The target is an EVE domain-containing protein from Archaea.

Target sequence: MRYFVLNTDKRYVPGAEEAMIKNKKASAYGSRAHQIDRLRENDRIFLYSNERGIIVRGTAKGKFKEKEFTDKFHDVYDEHYMELKNFENISYNPITHEELKNITGITPSQTLIQLPDEKVAEEIWGAFSGRTK

Starting binder sequence: MSISKKFRKKDREFNKWLKKEKPEAYERLKKAFKKNPNLGIVIDDDDDDDDLHLYFFDDADEMLSLTPEEILEKALKLIQ

The predicted pose of the binder on its target:
């Protein structure tokens, strides 16, 4: 089982994180859009917000897709995205940056990182059950 | 042509060049990527040899600015 962390980096694409949550997808934009192409059906994906930490988990549904994303300033970006099933949102009780670093030793500075330790990733995946309310 | 389409085209061209011109480096990178998937991934596909996708380029513009030789040099430094 492969586990990924997607950094939603909303400071470069206004409204992107909100759109990912609303539409239950994992996305990347512009010159970083190609990072989504690594994902395959049934990959497990965490969304990571720089402000909050890990806020979402979901399972990749099908193959990645391409579209244009228009922000509120009418700027247009290439978007690659993966629809997510089993989508769970813990934005109100996130797994914080500090918690993630303590568990994995990783700070998600790149757009998309695969977690190298599957056992540790499974612990993070399971931790959602206690936070979904 | 979008940056994403340019990246895919260059990635395919790099793989074709690499397998033909630098087969020993291809095998080294393939082995290293299987051990560390954040460097890149090996796509087990289709008819021929596996393709290597160089996802260590977080920003596609960087890869687009390089020659195949420069791309290979950068990849080999990462696996040292």
């Amino acid at each position: 089982m492969r586990y990924f962390v997607l950094n939603t980096d909303k400071r470069y694409v206004p409204g992107a994180e909100e759109a990912m949550i609303k539409n239950k997808k994992a996305s990347a934009y512009g010159s970083r859009a190609h990072q989504i192409d690594r994902l395959r059906e049934n990959d497990r994906i965490f969304l990571y917000s720089n402000e909050r930490g890990i806020i979402v988990r979901g399972t990749a549904k099908g193959k990645f897709k391409e579209k244009e994303f228009t922000d509120k300033f009418h700027d247009v970006y290439d978007e690659h995205y993966m629809e997510l099933k089993n989508f769970e949102n813990i934005s109100y009780n996130p797994i914080t940056h500090e918690e993630l670093k303590n568990i994995t030793g990783i700070t998600p500075s790149q757009t998309l990182i695969q977690l190298p330790d599957e056992k540790v990733a499974e612990e993070i995946w399971g931790a959602f059950s206690g936070r979904t309310k | 042509m979008s940056i994403s389409k340019k990246f895919r085209k260059k990635d395919r061209e790099f793989n074709k060049w690499l397998k033909k011109e630098k087969p020993e480096a291809y095998e080294r990178l393939k082995k290293a990527f299987k051990k560390n998937p954040n460097l890149g991934i090996v796509i087990d596909d289709d008819d021929d040899d596996d393709d290597l996708h160089l996802y260590f380029f977080d920003d596609a513009d960087e890869m687009l600015s390089l020659t195949p030789e420069e791309i290979l040099e950068k990849a080999l430094k990462l696996i040292q």

Nothing here is measured in a laboratory: every structure and every outcome is a computed prediction.

The first variant makes the change P68N in the binder's fourth helix, where the proline has no lasting contact with the target. P68N is predicted to improve binding. The asparagine does not engage the target either, so any benefit is presumably indirect, perhaps through the binder's own fold. This variant becomes the running best.

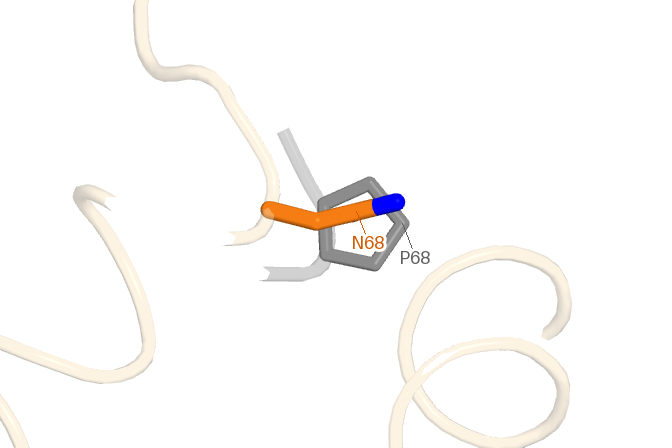
Close-up of P68N, with no target residue near enough to draw; in the close-ups, old side chains are gray, new ones orange and target residues blue. The close-ups each come from a single predicted structure, whose polar contacts are dashed; a bond that most other predictions lack is treated as absent in the text.

A60Y enlarges an alanine in the third helix that rests against the target's S31 and H34 and forms a backbone-to-backbone hydrogen bond with S31. Carrying A60Y, the modelled complex appears less stable than the running best. Tyrosine keeps these contacts, but others shift: the binder's N38 loses its hydrogen bonds to the target's R38 and Q114. The bulky ring may nudge the binder out of position, and alanine stays.

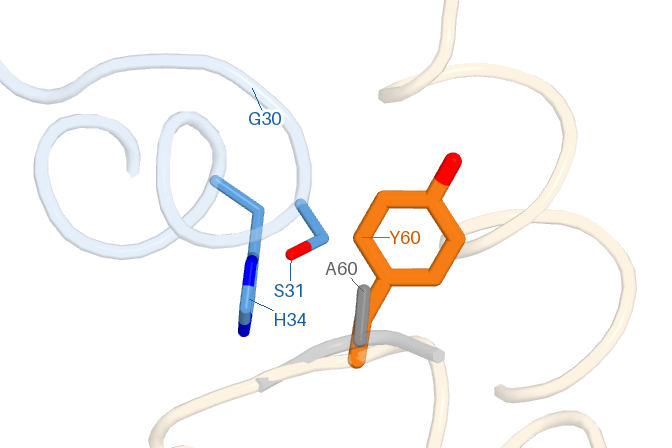
A60Y beside the target's G30, S31 and H34.

The next variant is I3V+F56Y+D59T. I3, in the first helix, leans on the target's S31, while the loop residue F56 only grazes the target's Q110. The acidic D59 forms a salt bridge with the target's R32 and a hydrogen bond with S31. When these changes are introduced, the predicted complex is much weaker, and the binder has no reliable placement. Losing the charge that pairs with R32 is a plausible cause, but the three changes cannot be separated. None is kept.

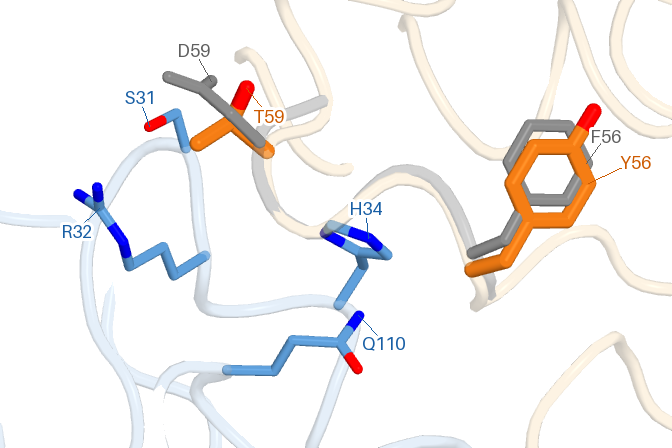
D59T and F56Y with the target's S31, R32, H34 and Q110.

Y55W+D58F+D59E alters the same binder loop. Y55 lies against the target's H34, Q35 and R38, and its backbone hydrogen-bonds to Q35. D58 forms a salt bridge with the target's R32, touches Q110 and hydrogen-bonds to T111, while D59 engages R32 and S31. The expected effect is that binding gets far weaker. The new contacts are too uncertain to describe. Phenylalanine cannot supply the charge or side-chain hydrogen bonds of D58, though the larger residues at 55 and 59 may also fit badly. The variant is dropped.

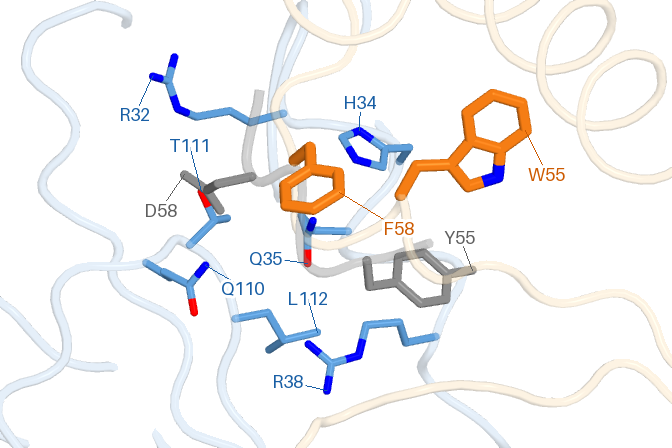
D58F and Y55W, laid onto the earlier design's pose, with the target's R32, H34, Q35, R38, Q110, T111 and L112.

Y55E replaces the ring that lies across the target's H34, Q35 and R38 with an acidic side chain. With Y55E, the predicted association seems to deteriorate. Glutamate keeps the backbone hydrogen bond to Q35 and still touches R38, but it forms no salt bridge with that arginine and loses the packing against H34 and Q35. The site apparently values a broad ring over a complementary charge, so tyrosine remains.

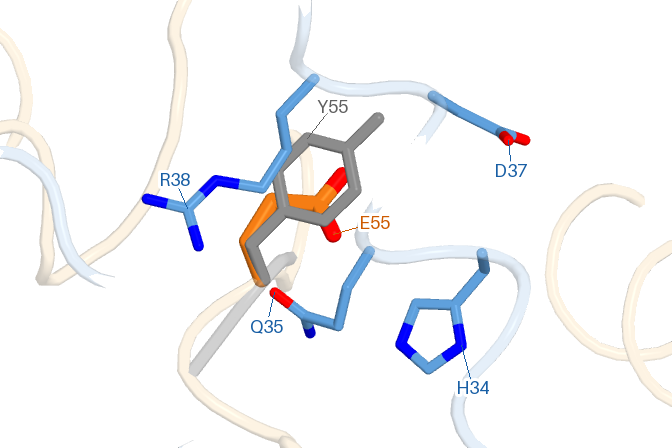
Y55E among the target's H34, Q35, D37 and R38.

In S4L+N38K+F57L, the first-helix residue S4 starts out hydrogen-bonded to the target's H80. The binder's N38, in a loop, hydrogen-bonds to the target's R38 and the backbone of Q114 and touches I113. F57 binds the target's H34 and Q35 through its backbone. Together these changes are predicted to impair binding severely, and no dependable arrangement of the complex emerges. A lysine near the target's R38 could be repelled, but either leucine could also contribute. All three are discarded.

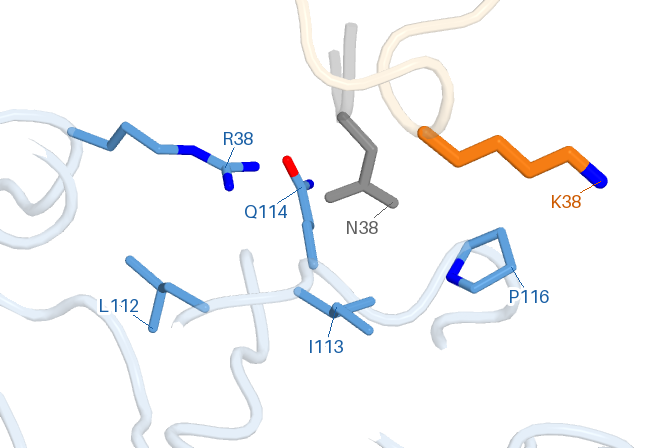
N38K, laid onto the earlier design's pose, with the target's R38, L112, I113, Q114 and P116.

A60S adds a hydroxyl to the alanine that sits against the target's S31 and H34. Carrying A60S, the computed complex appears far less stable than the running best. The binder's position becomes uncertain, so contacts cannot explain the result. Serine may bring a polar group into a snug space, or support the helix less well. With tyrosine also unfavorable, the position seems to suit a small, nonpolar residue, and alanine is retained.

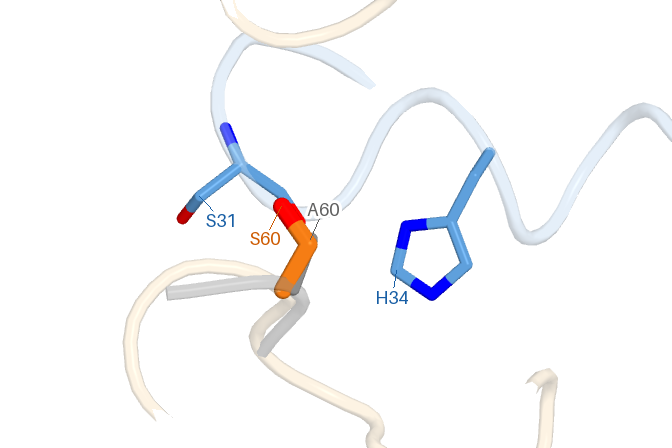
A60S next to the target's S31 and H34.

F56I exchanges a loop phenylalanine that makes only glancing contact with the target's Q110. When F56I is introduced, the complex is predicted to be weaker. Isoleucine has no persistent contact with the target. So little is lost directly that the ring may matter more for shaping the loop between the binder's Y55 and D58. Phenylalanine stays.

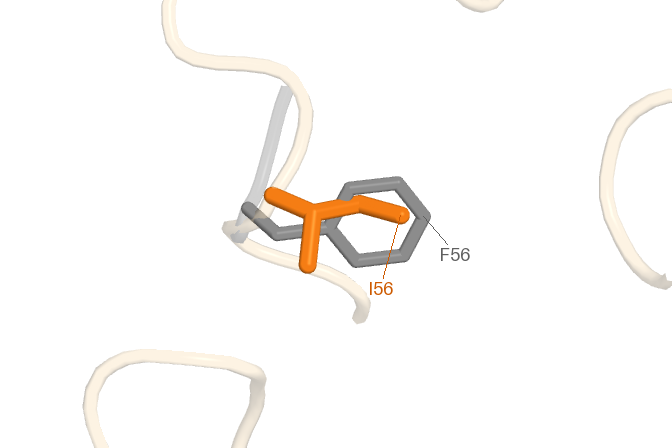
F56I, with no target residue close enough to draw.

S4L now appears alone, replacing the serine that touches and hydrogen-bonds to the target's H80. Its expected effect is that binding gets weaker. Leucine reaches the target's A33, D78 and H80, but the hydrogen bond is gone, and wider contact with a partly polar patch apparently does not repay it. The setback is smaller than with S4L+N38K+F57L, suggesting that the other changes contributed there. Serine is kept.

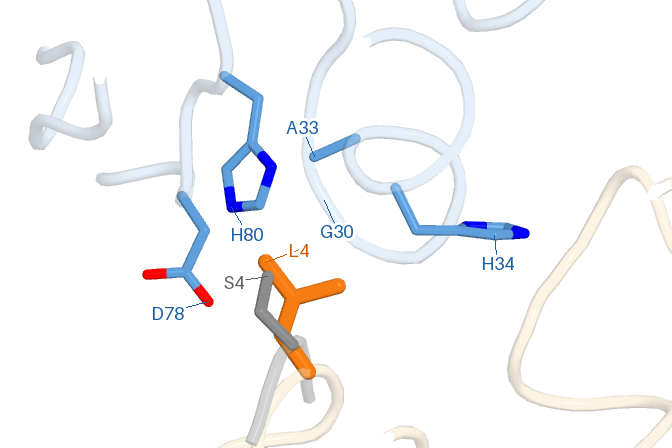
S4L with the target's G30, A33, H34, D78 and H80.

F33S puts a small polar residue in the binder's second helix, in place of a phenylalanine with no sustained target contact. With F33S, the modelled association seems to improve greatly. Serine makes no contact either, but the interface rearranges. The binder's Y55 gains a hydrogen bond to the backbone of the target's R38, and the backbone of F56 gains one to Q110. The binder's N38 leaves the target's R38 and I113 for P116, and its neighbor P37 leaves the target's Q114. Removing the ring may let the binder settle differently. This becomes the running best.

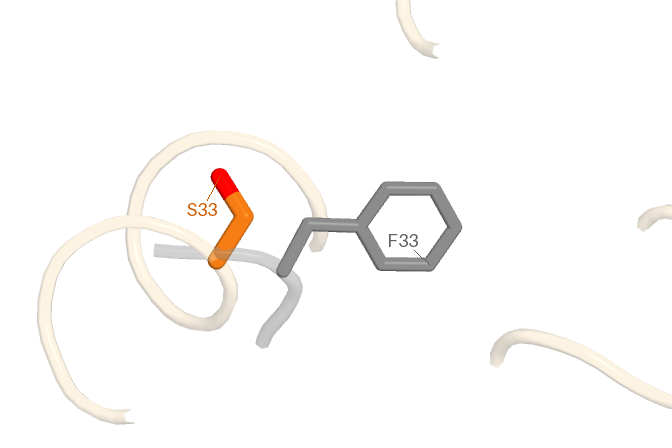
F33S, with no target residue within drawing range.

F7W+D50G+D61E spans three parts of the binder. F7, in the first helix, rests on the target's H34, the loop residue D50 has no regular partner on the target, and D61, in the third helix, just brushes the target's S31. The combination is predicted to improve binding. W7 keeps the contact with H34, E61 settles against S31, and G50 stays clear of the target. The binder's D58 gains a backbone hydrogen bond to Q35, while Y55 loses its bond to the backbone of R38. A broader ring and a longer acid may fit better, though no single change can be credited. All three pass into the running best.

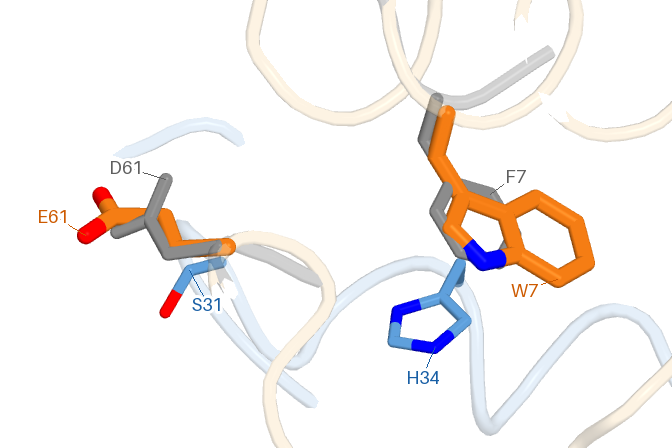
F7W and D61E with the target's S31 and H34.

S65K changes a third-helix serine that does not steadily touch the target. Carrying S65K, the predicted complex appears about as stable as the running best. Lysine also finds no partner, and a salt bridge between the binder's D45 and the target's R40 disappears without evident cost. The position seems tolerant, but the change is not adopted.

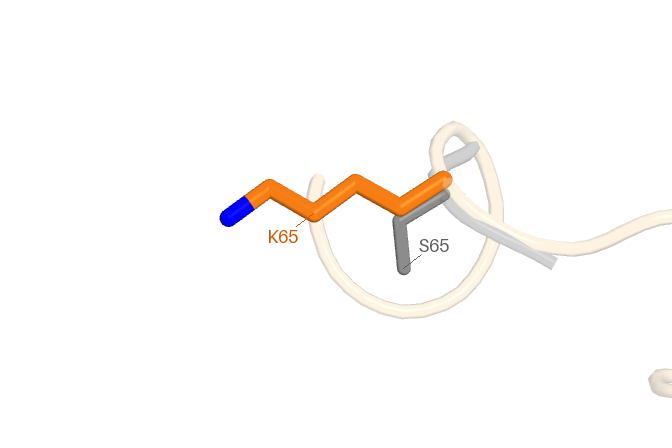
S65K, with no target residue near enough to show.

The next variant is K6Q+N38S+I43L+D44Y. K6 in the first helix and D44 in a loop have no lasting target contacts. The binder's N38 touches the target's P116, and I43 skims the target's R40. When these changes are introduced, the complex is predicted to be tighter. Y44 lies against the target's R38 and R40 and hydrogen-bonds to the backbone of R38. S38 keeps the P116 contact, while Q6 and L43 make none. The binder's D45 loses its salt bridge to R40, and F57 its backbone bond to H34. Aromatic rings pair well with arginines, making Y44 an attractive explanation, but it is not tested alone. The whole set enters the running best.

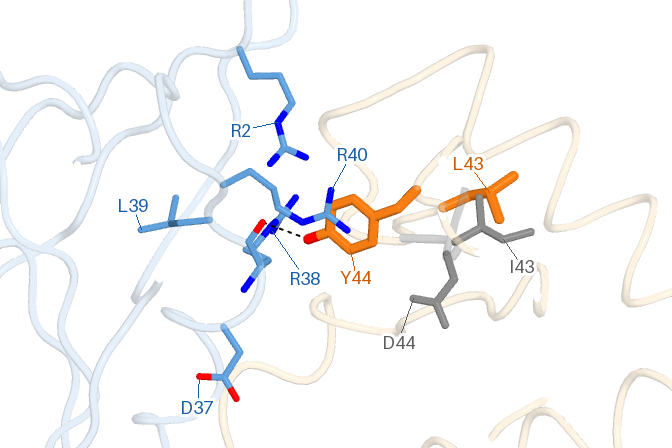
D44Y and I43L with the target's R2, D37, R38, L39 and R40.

I3L+V42I+Y55R+E61D changes two residues that touch the target's S31, namely I3 and E61. It also alters the loop residue V42, which lightly contacts the target's R2 and R38, and Y55, which covers H34, Q35 and R38. The expected effect is that binding gets much weaker, with no trustworthy position for the binder. Y55R is a natural suspect because it removes the ring and brings a positive charge toward the target's R38, but the other changes may share responsibility. The running best stands.

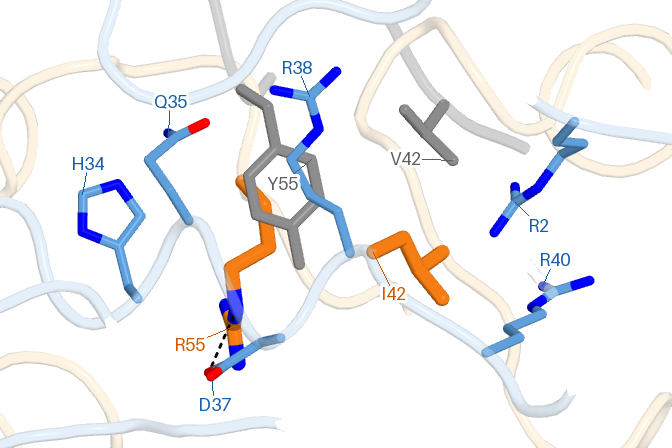
Y55R and V42I with the target's R2, H34, Q35, D37, R38 and R40.

W7Q replaces the tryptophan resting on the target's H34 with a smaller, polar residue. With W7Q, the computed association seems to deteriorate sharply. Glutamine still touches H34, but the binder's R8 loses a salt bridge to the target's D37, and Y44 loses contact with R40. An aromatic face, whether phenylalanine or tryptophan, probably suits the histidine better and helps position the first helix. Tryptophan stays.

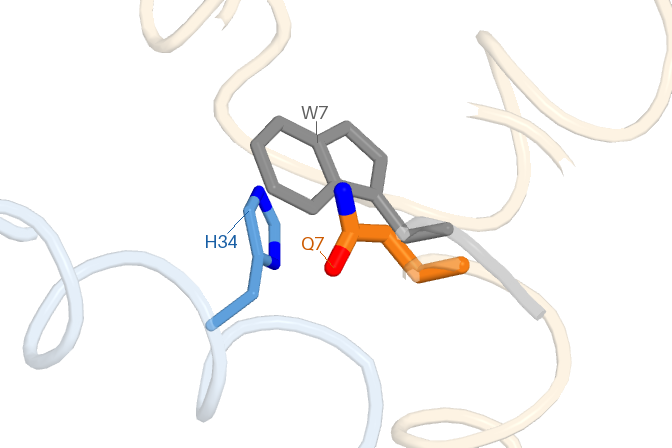
W7Q against the target's H34.

Y55V puts a short, branched side chain where tyrosine spans the target's H34, Q35 and R38. Y55V is predicted to impair binding greatly. Like glutamate, valine keeps the backbone bond to Q35 and the contact with R38 but gives up the packing against H34 and Q35. The binder's Y44 and D58 also lose hydrogen bonds, to the target's R38 and Q35 respectively. Hydrophobicity alone seems insufficient without the reach of the ring, and tyrosine is retained.

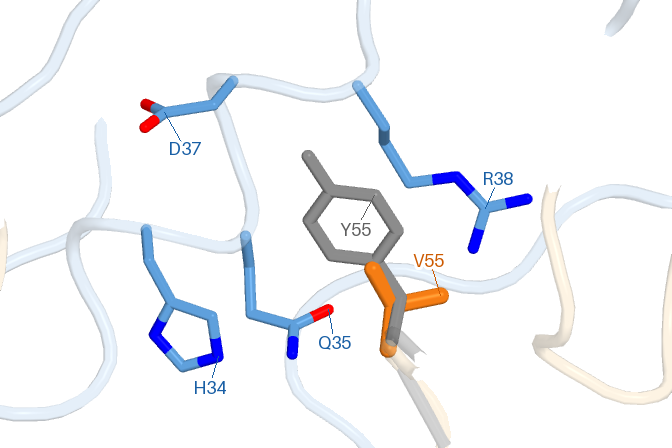
Y55V among the target's H34, Q35, D37 and R38.

R8D reverses the charge of a first-helix arginine that forms salt bridges with the target's D37 and E66. Carrying R8D, the modelled complex appears less stable than the running best. Both bridges vanish, and the aspartate sits near D37, so attraction probably gives way to repulsion. Arginine is kept.

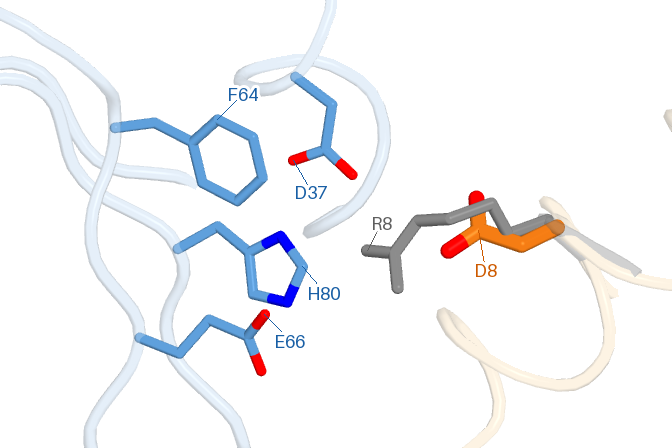
R8D with the target's D37, F64, E66 and H80.

The best design overall carries K6Q+F7W+F33S+N38S+I43L+D44Y+D50G+D61E+P68N. It is predicted to bind far better than the starting design, with a confidently modelled interface.

Final binder sequence: MSISKQWRKKDREFNKWLKKEKPEAYERLKKASKKNPSLGIVLYDDDDDGDLHLYFFDDAEEMLSLTNEEILEKALKLIQ

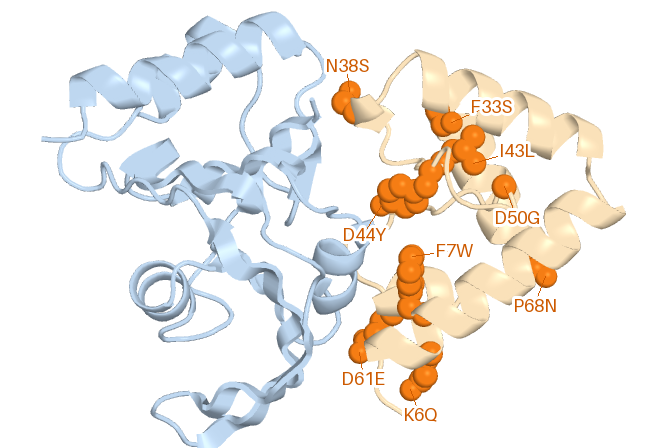
The whole final complex, with the target pale blue, the binder pale orange and side chains that differ from the start shown as orange spheres.

The predictions favor a binder that covers the target's surface from S31 to R40 with aromatic rings and matches the neighboring charges. Single changes support an aromatic residue at binder position 7 against H34, tyrosine at 55 across H34, Q35 and R38, and alanine at 60 beside S31 and H34. They also support serine at 4 for its hydrogen bond to H80, arginine at 8 for the acidic D37 and E66, and phenylalanine at 56.

The binder's D58 and D59 pair with the target's R32, and Y44 lies against R38 and R40. These look valuable, although the evidence comes only from combined changes. Away from the interface, the predictions favor serine over phenylalanine at binder position 33 and asparagine over proline at 68, probably for indirect reasons.

They disfavor giving up the rings at binder positions 7, 55 or 56, adding bulk or polarity at 60, trading the hydrogen bond at 4 for hydrophobic contact, and placing an acid at 8.